The target, a type II toxin-antitoxin system RelE/ParE family toxin from Actinomycetes, has this sequence: MAEKLGRGDEVRRPTGWVVRLIDRQAAKGWETLLTHAPGNLDRAWVAITADPRCRDSLARQHPLRLDLGHVDIDGVAMEQWQYEVTGGGRIWYAIDDARRTVWITQAGTAHPRQTDKRRR

The starting design is a 76-residue minibinder: MERLSPEDRARFARLLLGDPQEFQRLLWRAQEEHGPEAREFMARLAAVPEEEYVEAFYRGLEENGRLREFFREAVR

In silico complex, binder last:
Amino acid sequence: MAEKLGRGDEVRRPTGWVVRLIDRQAAKGWETLLTHAPGNLDRAWVAITADPRCRDSLARQHPLRLDLGHVDIDGVAMEQWQYEVTGGGRIWYAIDDARRTVWITQAGTAHPRQTDKRRR
Amino acid sequence: MERLSPEDRARFARLLLGDPQEFQRLLWRAQEEHGPEAREFMARLAAVPEEEYVEAFYRGLEENGRLREFFREAVR
């Protein structure tokens, strides 16, 4: 659908990739990263929307493997990748080529064992 | 280089194939505890074809005693 831009319209990233959250749990993880490392999260957003399949730094951005390598969203199997936001923060995302959308499927830090806090 | 026992391989296979989310968390923890060594290991794994991934994991542990012991402890 071609749209003409006018006064007040949002100018989106020209690559056309849109970032969306898959559910409330992913949203909480994103919010945690936004609070903890907003600059690193911004760089992650820029990198993922520029090329969700970038292989220039495989330690930082790479596909997930084995059973995690694909995830079904709306009945479509999509490739799933990981991006390291900080040393302790990560995003998992599914690539929806048909909608040019990156679905954040999981976000957050590696959770140390929560049993220490819950065992009180 | 120390070869993985059949028991080690079986435990790792149960992790990789049966609980891949936990496997990813353990890789993350390995990076926190072993820094550049673990990052190099993960970069090598990320570069291999899917059909070679599991054997590349085993070989990487056979070549690196600290990572081997980390994963052994985690799957005991």

The site on the target combines strand residues, including H62, Q82, E84, R90 and W92, with loops bearing L58, A59 and the stretch from L64 to L68. The binder lays helix 2 against the target's L68, R90 and W92, and helix 3 against L58 and H62, while the following loop and helix 4 meet target R65. Every structure and outcome here is computed, and none has been measured in an experiment.

What happens in the first trial, when Q24->D puts an acid on the binder's helix 2? Predicted affinity falls sharply. Q24 rests against target W92, whereas the variant cannot be placed on the target with confidence. A shorter, charged side chain is probably a poor partner for that aromatic surface.

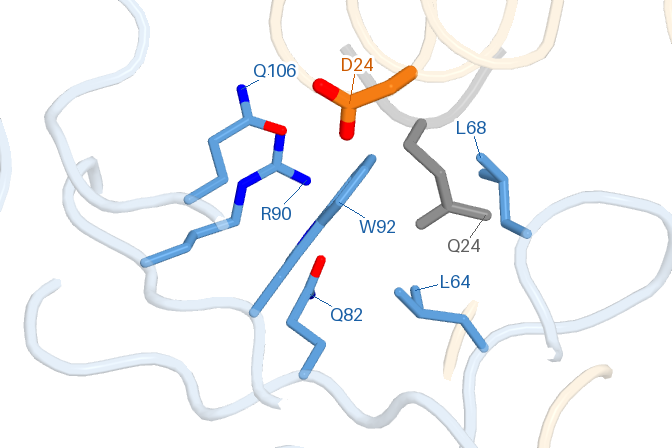
Q24->D is shown near target L64, L68 and W92, with the old side chain gray, the new one orange and target residues blue. In every panel, a dashed line is a polar contact in that particular model; only those that persist from model to model count as bonds in the text.

How does M42->Q, on helix 3, compare with the start? It is predicted to stabilize the complex. Methionine has no consistent partner, but glutamine lies against target H62 and hydrogen-bonds to it. An amide of similar length apparently supplies the polar group that the histidine ring can use. This design becomes the running best.

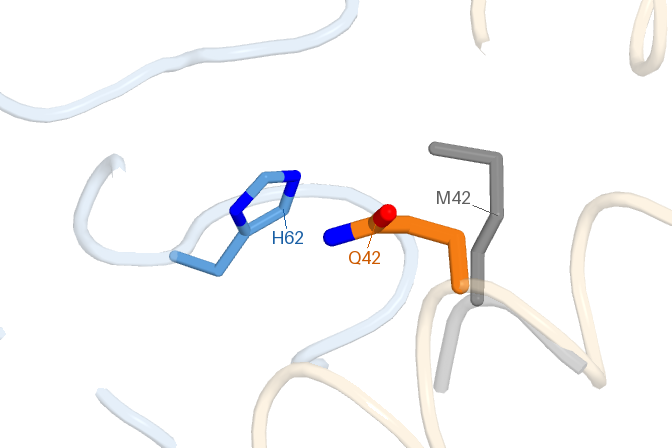
M42->Q is shown beside target H62.

With Q42 in place, what does Q24->L do? The substitution is predicted to diminish binding. Leucine touches the same target residues as glutamine does in the running best, L64, L68 and W92, so the contacts do not explain the loss. Q24 stays.

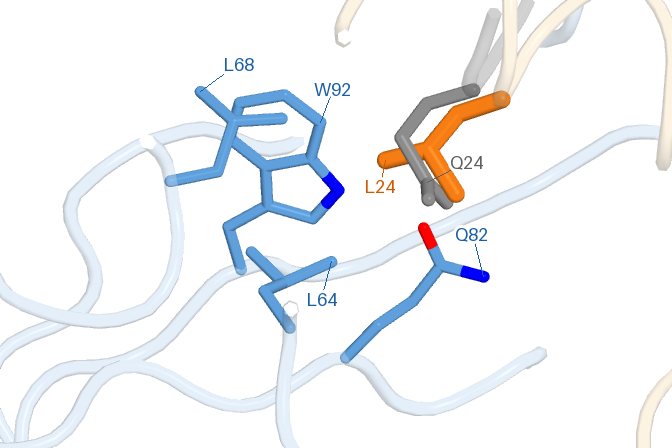
Q24->L appears among target L64, L68, Q82 and W92.

And if W28->R replaces the large ring farther along helix 2? Predicted affinity is about unchanged. Tryptophan lies against target R90 and A110, while arginine forms a salt bridge to target D67 and the binder sits differently. The new arrangement brings no clear advantage, so the running best keeps W28.

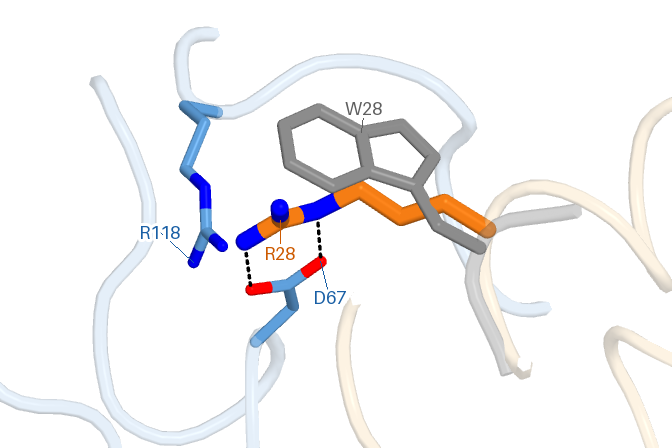
W28->R is shown with target D67 and R118, the old binder superimposed on the new pose.

What comes of adding bulk to helix 3 with A43->Y? It is predicted to destabilize the complex. Tyrosine keeps alanine's contact with target A59 and also reaches L58, but binder Q42 loses its hydrogen bond to target H62. That loss may outweigh both the added contact and the relief of a like-charge encounter between binder R39 and target R60.

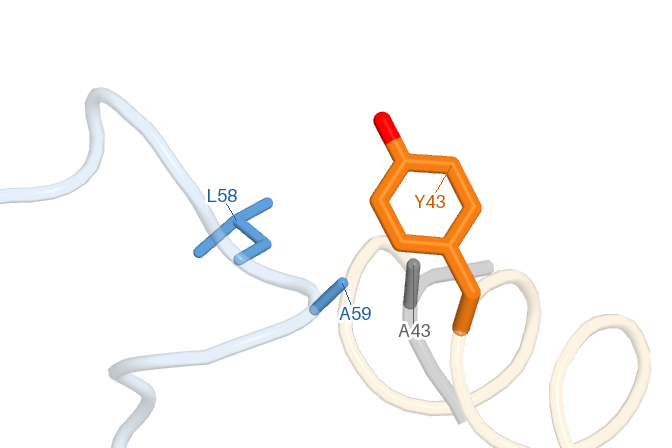
A43->Y is drawn next to target L58 and A59.

How about V48->R, in the loop after helix 3? Predicted affinity falls. Both residues hydrogen-bond to target R65 through the backbone, but binder L45 loses its own backbone bond to R65, even as binder A46 gains one to target R55. The substitution may disturb how the loop surrounds R65.

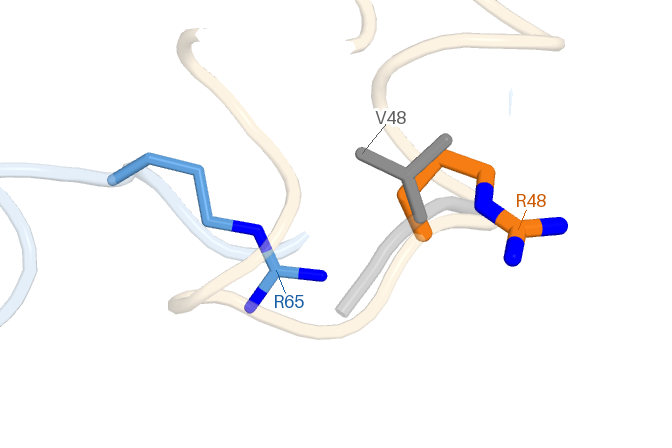
V48->R is shown with target R65.

Returning to helix 2, what does W28->D bring? A large drop in predicted affinity. Tryptophan's packing against target R90 and A110 gives way to a complex with no reliable arrangement. An acid might be expected to pair with R90, but this trial offers no support for that.

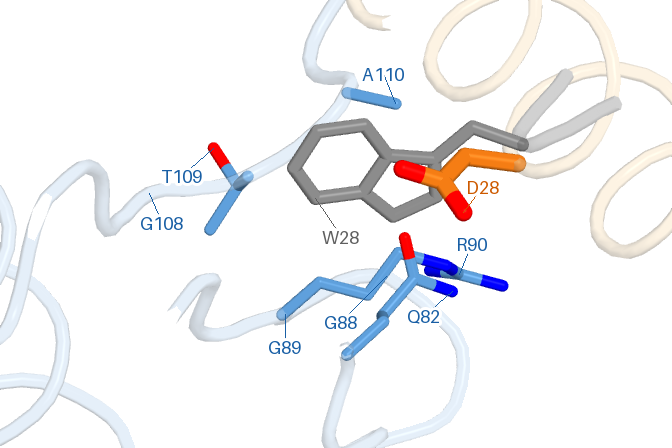
W28->D is overlaid on the earlier design's pose, near target Q82, R90 and A110.

What if the position stays hydrophobic, with W28->L? This is predicted to diminish binding greatly. Again the binder's placement becomes uncertain, so hydrophobicity alone does not seem to replace what tryptophan does against target R90 and A110 in this design.

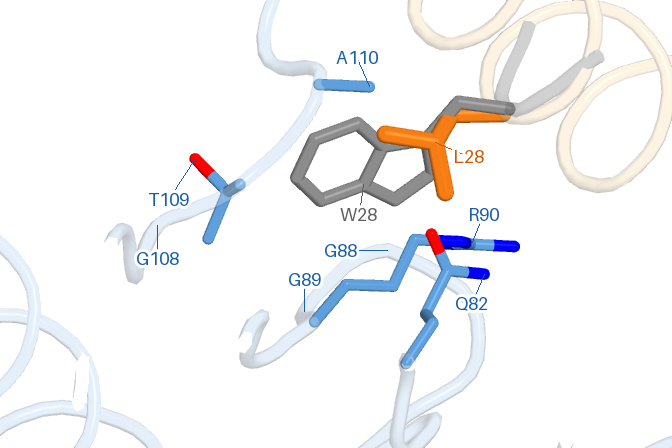
W28->L is superimposed on the earlier pose, with target Q82, R90 and A110.

How does the loop respond to a small neutral amide, V48->N? The substitution is predicted to destabilize the complex severely. Valine's backbone bonds to target R65, while the variant yields no dependable model of its contacts. Since arginine also loses here, valine's branched, nonpolar side chain may help shape the loop.

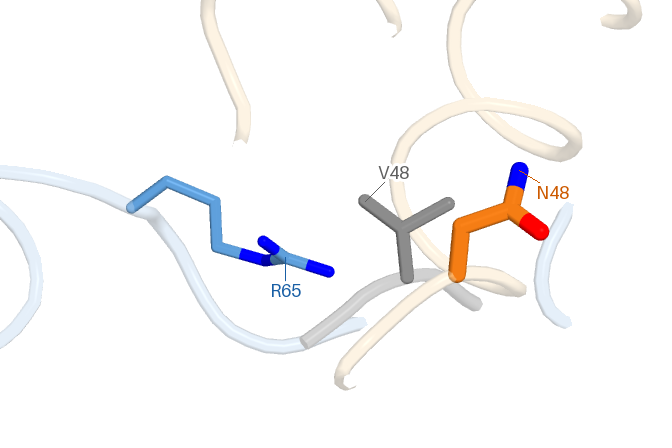
V48->N appears alongside target R65.

What does Q21->Y do near the start of helix 2? It is predicted to boost binding. Glutamine only grazes target L68 and W92, whereas tyrosine packs against both and reaches R113 and Q114. Its broad ring plausibly covers this patch better. Elsewhere, binder P20, F23 and A46 gain contacts with target D67, L66 and R55 respectively, though binder Q24 leaves target L64. Y21 joins Q42 in the running best.

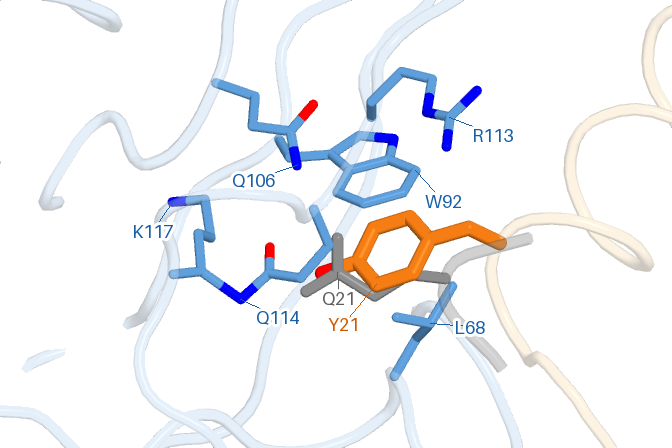
Q21->Y is shown among target L68, W92, R113 and Q114.

What follows when R39->M removes a charge from helix 3? Predicted affinity holds roughly steady. Methionine preserves the contact with target A59 but gives up the salt bridge to target E84, suggesting that this bridge adds little overall. R39 is retained.

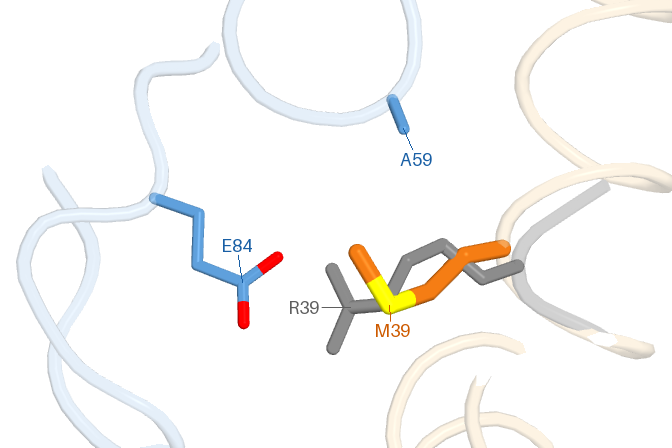
R39->M is drawn with target A59 and E84.

And A47->P, at the end of helix 3? Predicted affinity falls steeply. Alanine just brushes target R55 and L58, and proline makes no lasting contact. Binder A46 switches its backbone bond from target R55 to R65, and binder P49 loses its bond to R65. Proline, rigid and lacking an amide hydrogen, probably distorts this turn.

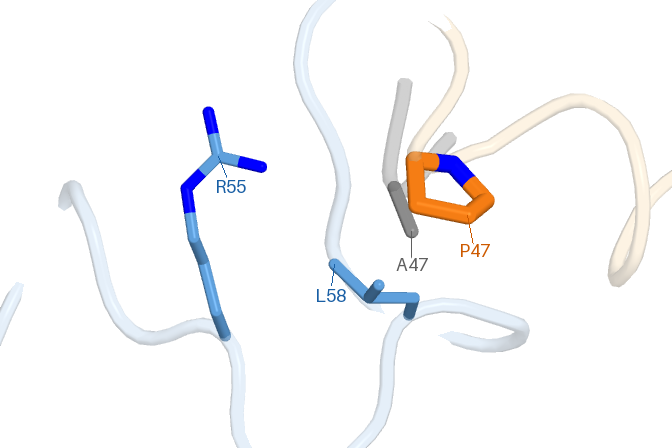
A47->P appears near target R55 and L58.

How does its neighbor fare with A46->I? The substitution is predicted to diminish binding. Isoleucine keeps alanine's contacts with target R55, L58 and H62, adding packing against P63 and a backbone bond to R65. However, binder L45 and P49 lose their backbone bonds to R65, and binder A43 parts from target A59. The larger residue seems to gain at its neighbors' expense.

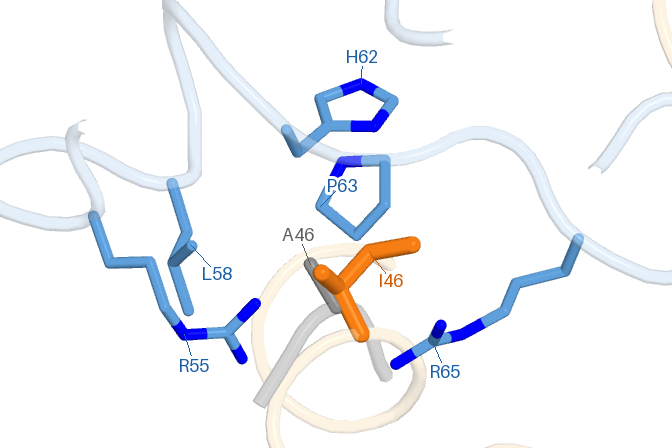
A46->I is shown amid target R55, L58, H62, P63 and R65.

What does W28->N do to helix 2 now that Y21 is present? Predicted affinity rises. In this background, tryptophan hydrogen-bonds to target Q82 and packs against Q82, R90, W92, H111 and P112. Asparagine keeps only the Q82 bond and the R90 contact. Binder Q24 regains target L64, while binder L16 and A43 lose touch with target L66 and A59. These contacts do not readily explain the gain, but N28 enters the running best.

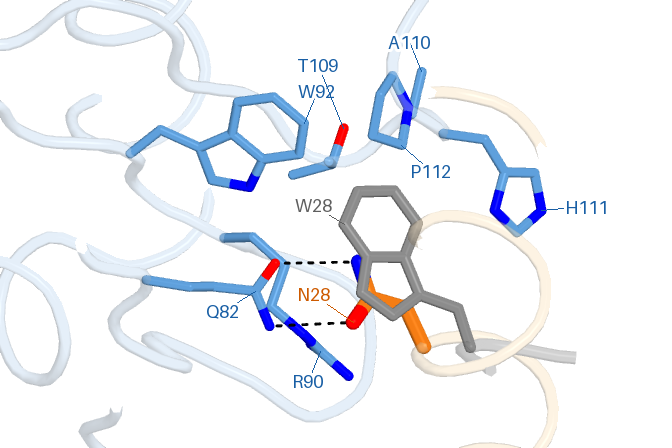
W28->N is drawn with target Q82, R90, W92, H111 and P112.

What if E50->G removes a side chain from helix 4? This is predicted to destabilize the complex. Glutamate forms a salt bridge with target R65 and a hydrogen bond to the backbone of target L66, while glycine scarcely reaches R65. A backbone bond to R65 also passes from binder P49 to A46. Losing the acid is the likely cost, perhaps compounded by glycine's flexibility.

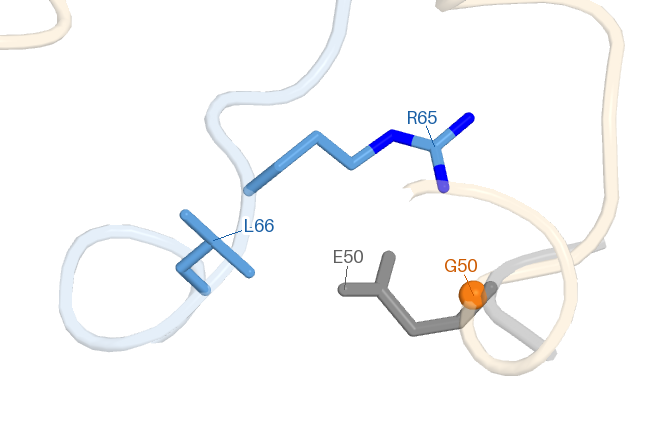
E50->G appears beside target R65 and L66.

How does N28->D, from amide to acid on helix 2, compare? Predicted binding stays about level. Aspartate keeps the hydrogen bond to target Q82 and the packing against R90, adding a salt bridge to R90 without clear benefit. Binder L16 replaces F23 against target L66, and N28 stays. Aspartate fared very poorly here before Y21 arrived, which suggests that this position's tolerance depends on the rest of the helix.

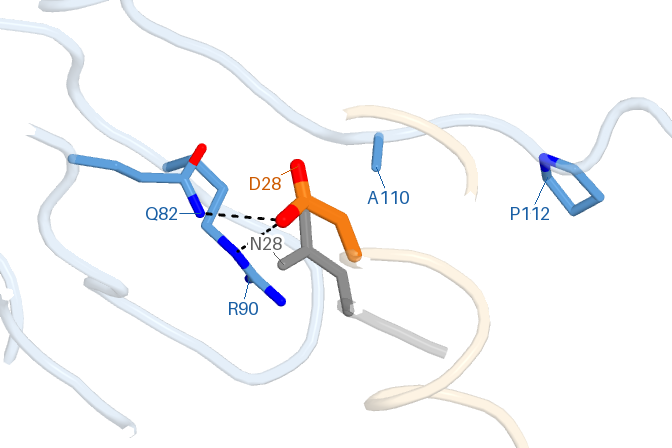
N28->D is shown with target Q82, R90, A110 and P112.

The best design overall carries M42->Q, Q21->Y and W28->N. Its interface is modelled with confidence, and its predicted affinity is far above that of the start: MERLSPEDRARFARLLLGDPYEFQRLLNRAQEEHGPEAREFQARLAAVPEEEYVEAFYRGLEENGRLREFFREAVR

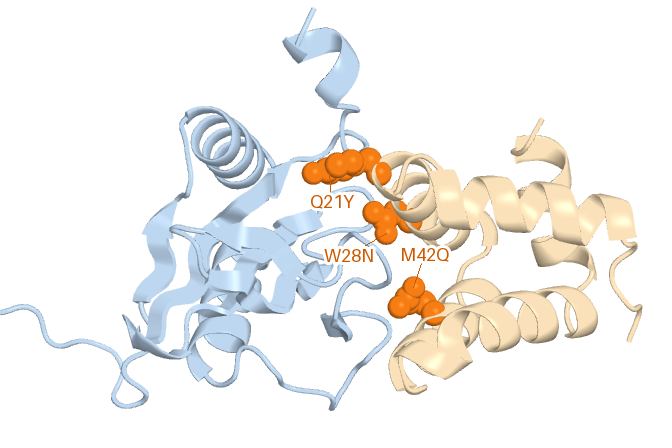
The whole final complex is shown with the target pale blue, the binder pale orange and the side chains that differ from the start as orange spheres.

What, then, does this target want from a binder? On helix 2, the predictions favor tyrosine at 21 over target L68 and W92, and glutamine rather than leucine or aspartate at 24. With Y21 present, they favor asparagine or aspartate at 28, facing target Q82 and R90. Without it, replacing W28 with aspartate or leucine is very costly.

On helix 3, they favor glutamine at 42 to bond with target H62 and small alanines at 43 and 46, while the charge at 39 appears dispensable. Around target R65, they favor valine at binder position 48, glutamate at 50 and an undisturbed set of backbone hydrogen bonds. The choices to avoid are bulk at 43 or 46, proline at 47, arginine or asparagine at 48, and glycine at 50.